Recognition of Gar1 by a helical minibinder

A glycine sits just past the end of a β-strand in Gar1, and having no side chain, it leaves its backbone open to a partner. The target in this case was that H/ACA RNA-protein complex protein, from Ferroplasmaceae, and the binder was an 89-residue miniprotein.

Target sequence, possibly a single domain: MKYECQIVHKRNNEILIRINNCLNLHGKIYDSNEKAIGRITRILGPVSNPYALAYLASVDYSPEKVYVKC

Starting binder sequence: NNGPFTEEEVDNLVEVLRGLIEDYRKTDSPERRRRIRENFRRTVRVFLNFAFPESKRRLVERWVDRIEDLAFSGKPEEALREAHRLLSQ

Here is the predicted structure of the unmutated complex.
């Protein structure tokens, strides 16, 4: 199942996203066209309010939203 | 967007840190306390690395150390105020 995640901030190849009920360390992240554009490298914060640090495959990616699959 | 977080984003990020401090206080397990403290330190570092340029990495590490120490040495509100101040820059 695909879940939309809000991007909080992006710098270079790193992106801070607010994740929901799909906590998948090392999971891929996708753009709106289901293209894999990176992966989660860290889960941050408490289970009730989690964020993730993700690594983007290119510094040129600047999606407005990203998606995670469970 | 210019780099730093919006006021609402800063508030949300500080609440993430508060949640971790509360989770730490709710457990007597030394292992869980260690993991929560590690999560807290890592989370503060990630947030500050987004707020400040890479040239300030040594300063960020000192701020991470101070915030962690305040949070877990009996001064959690001071830790959160310092985090709020830095993330608002």
């Amino acid at each position: 199942m695909k879940y939309e995640c809000q991007i909080v901030h992006k710098r270079n190849n790193e992106i801070l996203i607010r994740i929901n009920n799909c906590l998948n360390l090392h999971g891929k992240i996708y753009d709106s066209n289901e293209k894999a554009i990176g992966r989660i490298t860290r889960i941050l914060g408490p289970v009730s309010n989690p964020y993730a640090l993700a690594y983007l495959a290119s510094v040129d990616y600047s999606p407005e939203k990203v998606y995670v699959k469970c | 967007n210019n780099g730093p977080f919006t006021e609402e984003e800063v508030d949300n990020l500080v609440e993430v840190l508060r949640g971790l401090i509360e989770d730490y206080r709710k457990t007597d397990s030394p292992e869980r306390r260690r993991r929560i403290r590690e999560n807290f330190r890592r989370t503060v570092r990630v947030f500050l690395n987004f707020a400040f340029p890479e040239s300030k990495r040594r300063l960020v590490e000192r701020w991470v150390d101070r915030i962690e120490d305040l949070a877990f040495s009996g001064k959690p509100e001071e830790a959160l105020r310092e985090a709020h101040r830095l993330l608002s820059q």

All structures and effects on binding were computed with a model, and none was measured.

The glycine, G45, shares a loop with P46, beside strands that present the nonpolar V8, L16, L44 and L53, the aromatic Y51, and the polar H9, R11, E14 and R18. From the binder's first helix, L13 and V16 rested on target Y51, while L20 covered target G45 and P46. From its second helix, N39 and T43 hydrogen-bonded to the glycine's backbone, and V46, F47 and F50 lay across the strands. Each trial changed the binder, starting from the best design so far.

Trial 1. Changing T to Y at position 43 was predicted to be severely damaging. The threonine, in the second helix, had lain against target L44 while bonding to the G45 backbone. With tyrosine there was no reliable model of the complex, probably because so large a ring does not fit where the helix approaches the target's main chain.

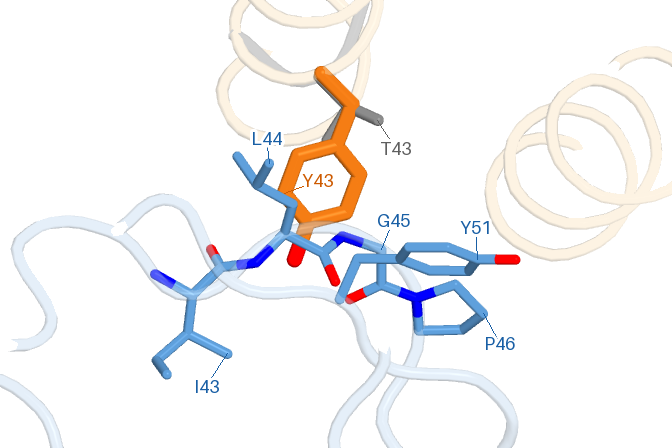
T to Y at position 43, overlaid on the earlier pose, with the old side chain gray, the new one orange and target residues, including L44 and G45, blue. Throughout, dashed lines are the polar contacts of just the one model drawn; the description keeps to bonds found in a majority of the models.

Trial 2. E to R at position 15 was predicted to be tolerated, ranking about level with the starting design, which was retained. This first-helix glutamate had no persistent contact with the target, and arginine only grazed target N49. Charge appears to matter little at such a peripheral position.

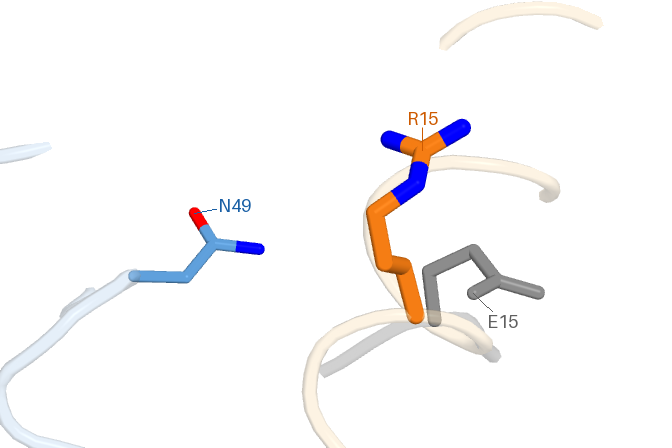
E to R at position 15, near target N49.

Trial 3. With D to M at position 23 and T to N at position 43, the design ranked far lower. Binder D23 had only brushed target P46, whereas T43 engaged L44 and G45. The variant could not be placed with confidence. Asparagine can form hydrogen bonds but may reach too far for this spot, although the methionine could also be responsible.

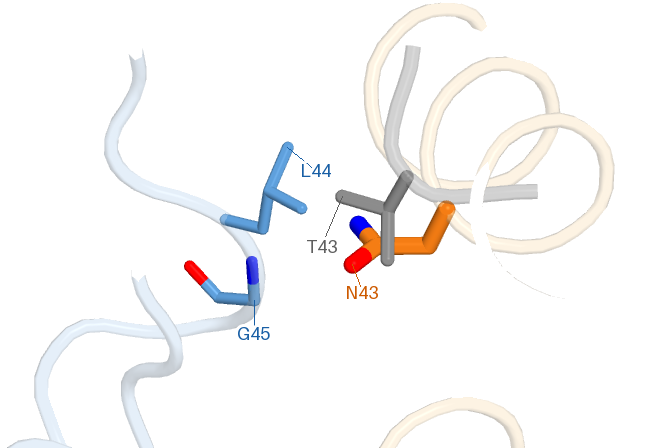
T to N at position 43, beside target L44 and G45.

Trial 4. Predicted affinity decreased sharply on changing N to D at position 39. This second-helix asparagine had bonded to the backbone of target G45, and no convincing complex emerged without it. Aspartate has nearly the same shape but is charged and lacks the amide's hydrogen-bond donor, which suggests that shape alone is insufficient here.

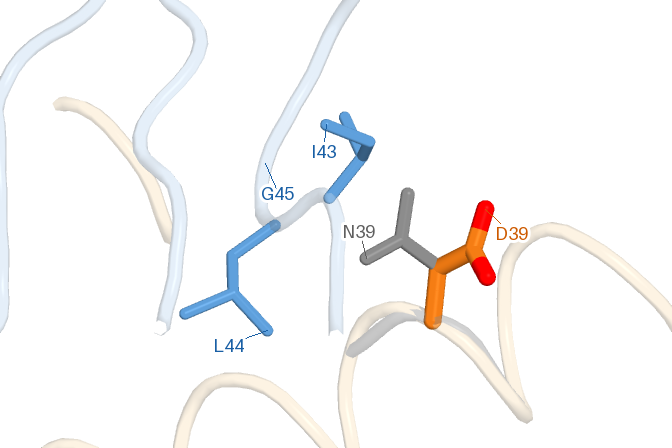
N to D at position 39, overlaid on the earlier pose beside target I43, L44 and G45.

Trial 5. N to E at position 39 gave a much poorer predicted binder. Its position on the target was uncertain, so nothing could be identified in place of the bond to G45. Glutamate, like aspartate, would bring a carboxylate toward backbone carbonyls, and its extra length evidently offered no remedy.

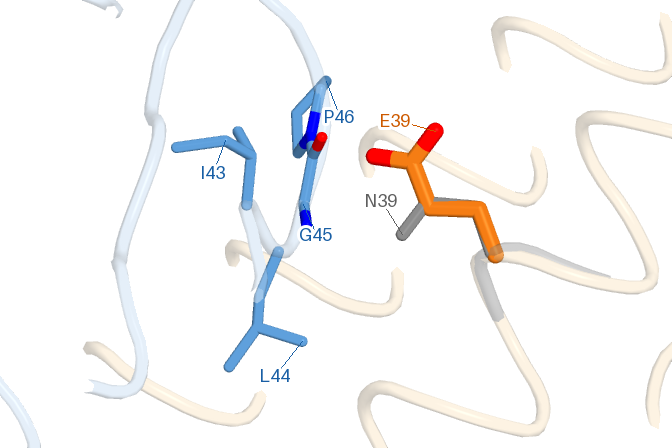
N to E at position 39, overlaid on the earlier pose beside target I43 through P46.

Trial 6. L to H at position 13, together with L to F at position 20, was predicted to impair binding greatly. These first-helix leucines had covered target Y51 and the G45–P46 loop, respectively, and the variant found no dependable fit. Histidine adds polarity to one nonpolar contact and phenylalanine adds bulk to the other, so either might have caused the loss.

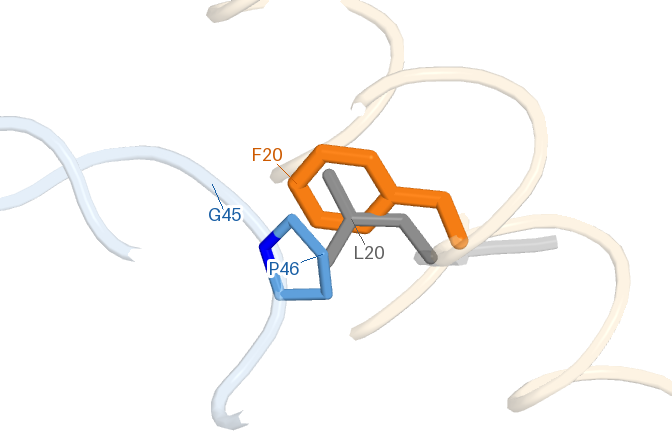
L to F at position 20, with target G45 and P46.

Trial 7. Pairing L to F at position 20 with E to L at position 54 ranked far lower. Binder E54, in a loop, had only skimmed target R11, and the new contacts could not be assigned. Since both variants carrying F20 fared badly, crowding against target G45 and P46 is a reasonable suspicion, but that change was never tested alone.

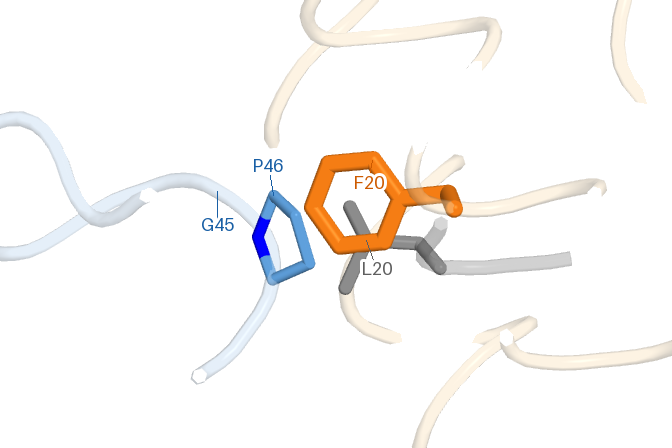
L to F at position 20, next to the target loop residues G45 and P46.

Trial 8. V to L at position 16 and E to T at position 54 were jointly predicted to be very damaging. Binder V16 had sat against target Y51, and E54 at the fringe of target R11. No trustworthy arrangement resulted. The longer leucine may have held the first helix away from the target, though losing the glutamate's charge near an arginine may also have mattered.

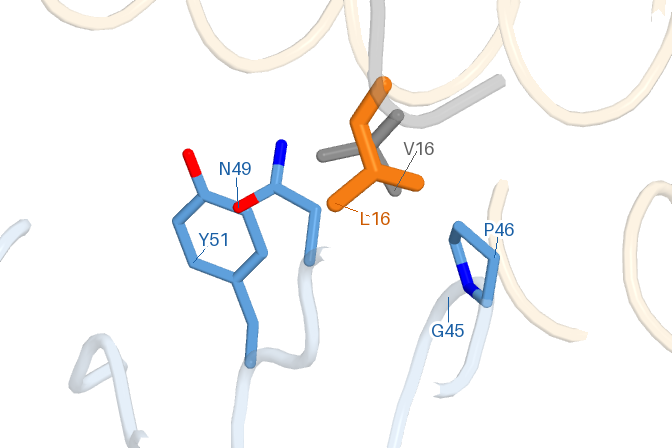
V to L at position 16, among target G45, P46, N49 and Y51.

Trial 9. On changing F to L at position 47, predicted affinity decreased steeply. The phenylalanine had reached from the second helix to target L16, and with leucine the binding mode was unresolved. Both are hydrophobic, so the ring's size and flat face were probably what suited this patch.

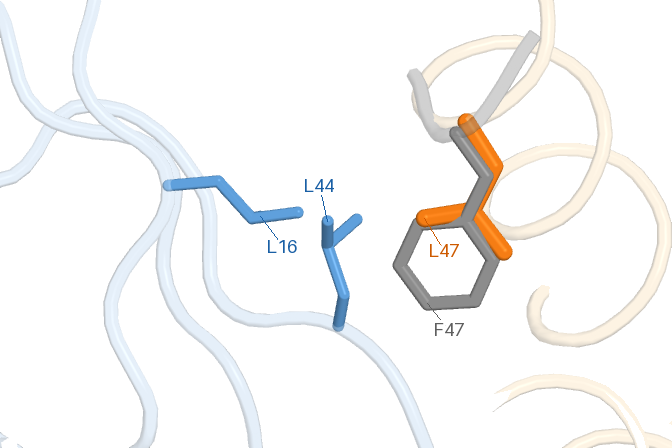
F to L at position 47, with target L16 and L44.

Trial 10. T to S at position 43 was predicted to improve binding greatly, and this variant became the best design so far. Serine kept the hydrogen bond to the target G45 backbone but gave up the contact with L44. Next door, binder R42 gained a bond to the backbone of target I43 and no longer held its charge close to that of target R42. Removing a methyl group while keeping the hydroxyl seems to have let the helix settle more comfortably against the strand.

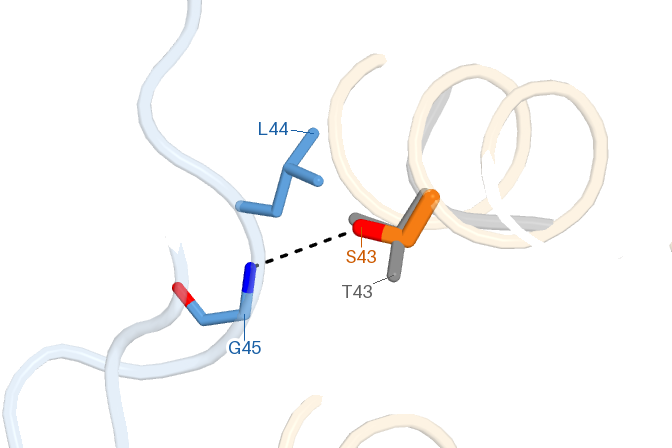
T to S at position 43, beside target L44 and G45.

Trial 11. E to M at position 9, with L to F at position 13, made a poorer predicted binder than the S43 design. In the first helix, F13 kept the contact with target Y51 and added V8 and L16, but M9 only brushed V8, against which the glutamate had rested. Binder F50 also lost touch with target K10 and I15. The larger ring may have shifted the interface, or the glutamate may have been missed.

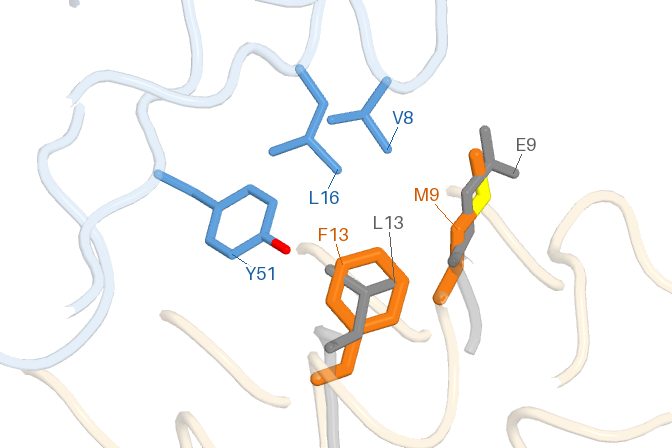
L to F at position 13 and E to M at position 9, with target V8, L16 and Y51.

Trial 12. S to A at position 43, combined with F to R at position 52, ranked far lower. Alanine touched target L44 but could not bond to G45. Binder R42 lost its bond to target I43 and again approached the like charge of target R42. In the binder's loop, residue 52 kept its backbone bond to target R11. The missing hydroxyl is therefore the likelier cause, although the added arginine cannot be excluded.

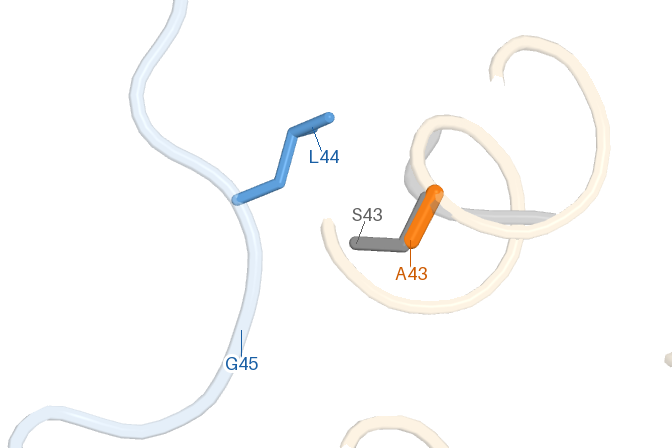
S to A at position 43, beside target L44 and G45.

Trial 13. N to R at position 39 and N to M at position 49 were predicted to impair binding severely. Binder N39 had nestled against target G45 and bonded to it, while binder N49 held target R11 through its backbone. The variant had no credible placement. Methionine retains that backbone, so suspicion falls mainly on the long, charged arginine.

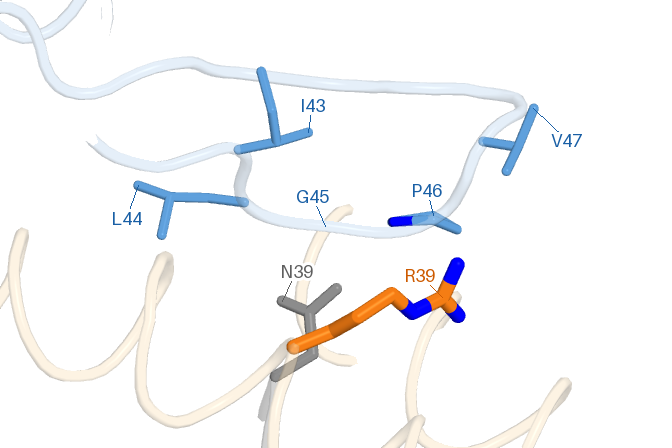
N to R at position 39, overlaid on the earlier pose beside target I43 through V47.

Trial 14. N to H at position 39 was predicted to be highly damaging. The asparagine's close fit to target G45 gave way to an ill-defined complex. Histidine can donate a hydrogen bond, so the position apparently depends on the size and geometry of the amide as well.

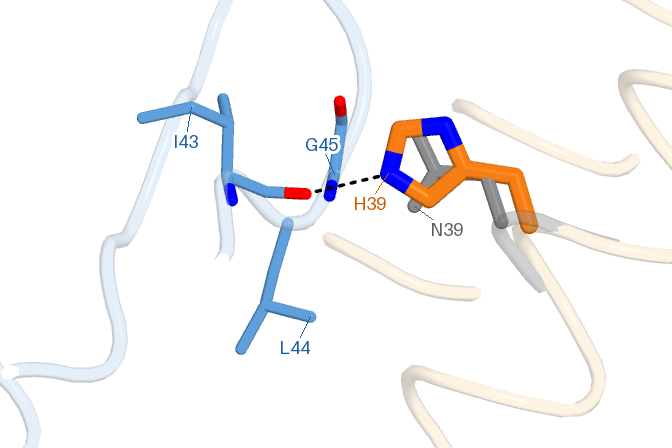
N to H at position 39, with target I43, L44 and G45.

Trial 15. With L to I at position 13 and N to S at position 49, predicted affinity increased, and both changes joined S43 in the best design so far. Binder I13 still lay against target Y51, and S49 still bonded to target R11 through its backbone. The gains lay nearby: binder E9 and N12 formed hydrogen bonds to Y51, and E9 also leaned on it, although F50 lost contact with target I15. Isoleucine's different branching may have adjusted the first helix, but neither change was tested separately.

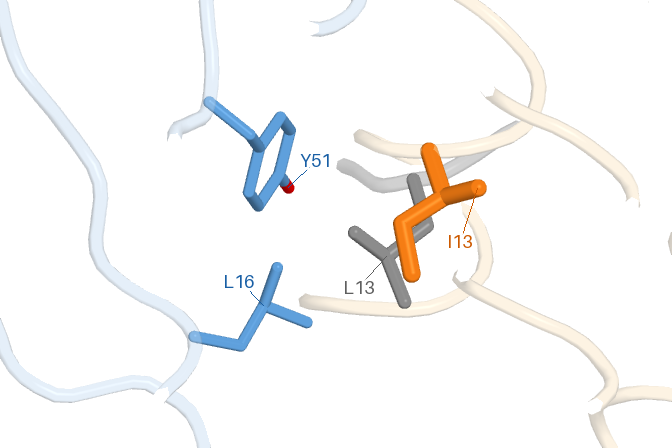
L to I at position 13, with target L16 and Y51.

Trial 16. F to H at position 50 ranked lower. The phenylalanine had spread from the second helix over target H9, R11, E14, L16 and L53. Histidine stayed against H9 and E14 and hydrogen-bonded to both, but let go of the others. Among more distant shifts, binder N12 lost its bond to target Y51, and the charges of binder and target R42 drew close again. The new polar bonds apparently did not repay the lost nonpolar coverage.

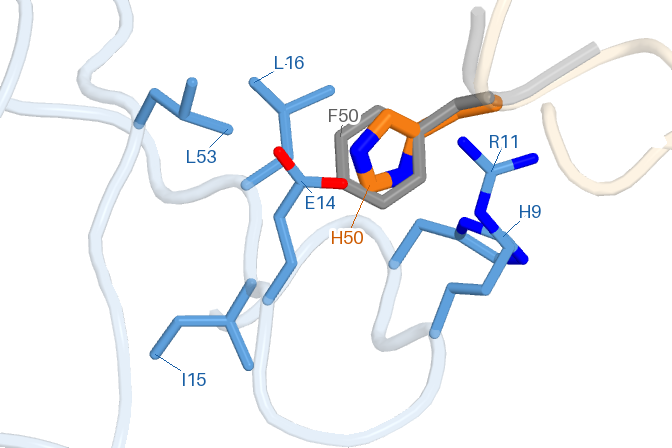
F to H at position 50, among target H9, R11, E14, I15, L16 and L53.

Trial 17. Changing E to A at position 9 produced a much poorer predicted binder. In the best design so far, this glutamate lay against target V8 and Y51, hydrogen-bonded to Y51 and formed a salt bridge with R18. Alanine scarcely reached V8 and Y51, and the bond from binder N12 to Y51 also disappeared. The glutamate seems to have supported a small polar network.

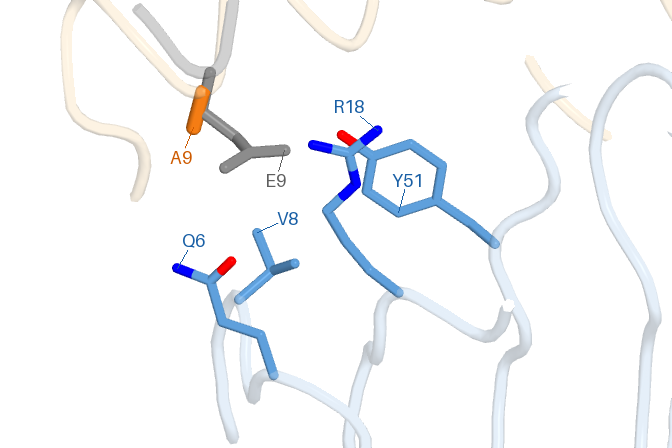
E to A at position 9, with target Q6, V8, R18 and Y51.

Trial 18. E to D at position 9, alongside R to A at position 42, decreased predicted affinity greatly. Aspartate kept the charge but made neither the salt bridge to target R18 nor the bond to Y51, presumably because it is one methylene shorter. Binder N12 lost its bond to Y51 too. Binder A42 still touched target R42 but made no bond to the I43 backbone, so both helices lost interactions and either change could have contributed.

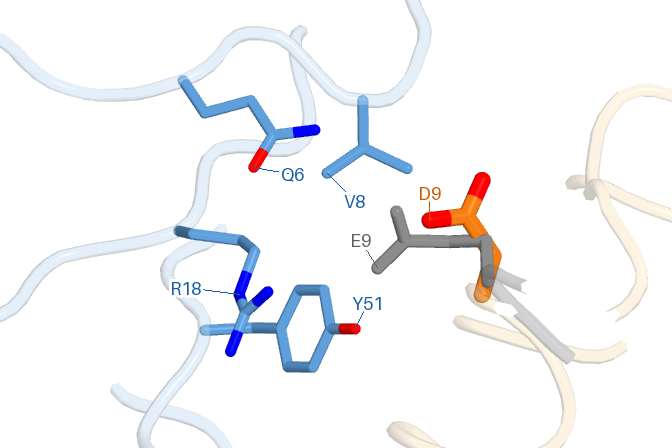
E to D at position 9, with target Q6, V8, R18 and Y51.

Trial 19. S to E at position 49 and F to E at position 50 were together predicted to be severely damaging. Binder S49 had offered its backbone to target R11, and F50 had covered the surface around L16 and L53. No reliable complex was obtained. A carboxylate at position 50 would probably sit poorly against those leucines and near target E14, though the two changes were not separated.

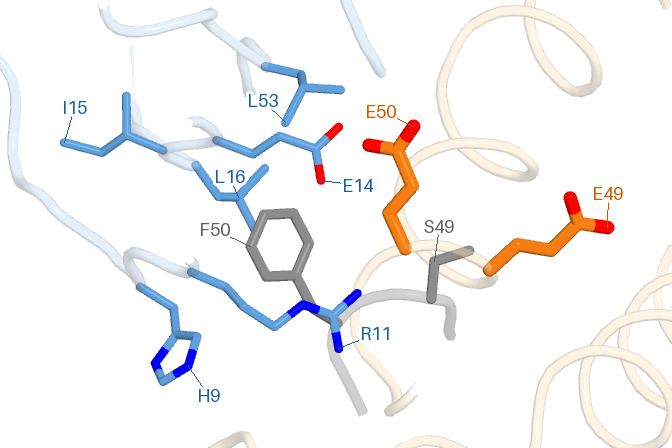
F to E at position 50 and S to E at position 49, overlaid on the earlier pose near target H9, R11, E14, L16 and L53.

The best design overall came from trial 15 and ranked far higher than the start. It carried L to I at position 13, T to S at position 43 and N to S at position 49, and its interface was modelled with confidence.

Final binder sequence: NNGPFTEEEVDNIVEVLRGLIEDYRKTDSPERRRRIRENFRRSVRVFLSFAFPESKRRLVERWVDRIEDLAFSGKPEEALREAHRLLSQ

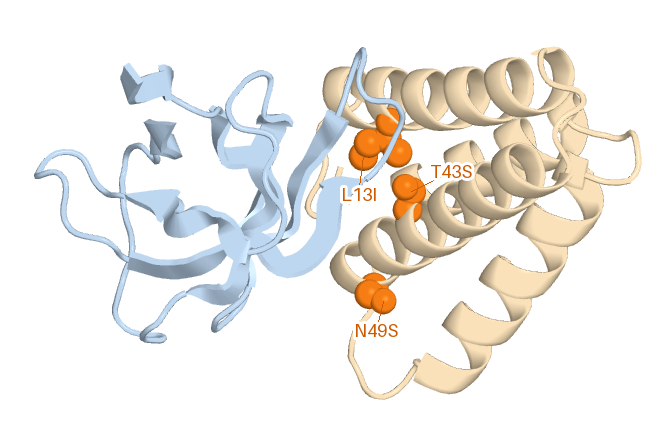
The whole final complex, with the target pale blue, the binder pale orange and the side chains that differ from the start as orange spheres.

Against this target, the predictions favor compact, neutral hydrogen-bonding side chains facing the G45 backbone: asparagine at binder position 39 and serine at 43, with arginine at 42 reaching the backbone of target I43. Over the nonpolar patch of target L16, L44 and L53, they favor phenylalanines at binder positions 47 and 50. Along the first helix, they favor modest aliphatic side chains at 13, 16 and 20, and a glutamate at 9 long enough to reach target R18 and Y51. Binder positions 49 and 52 hold target R11 through their backbones, while position 15 accepted either charge.

The predictions argue against bulk or charge at position 39, a large side chain at 43, a smaller one at 9 or 47, and a polar one at 50. Less firmly, since the evidence came from paired changes, they also argue against removing the hydroxyl at 43 or enlarging the residues at 13, 16 and 20.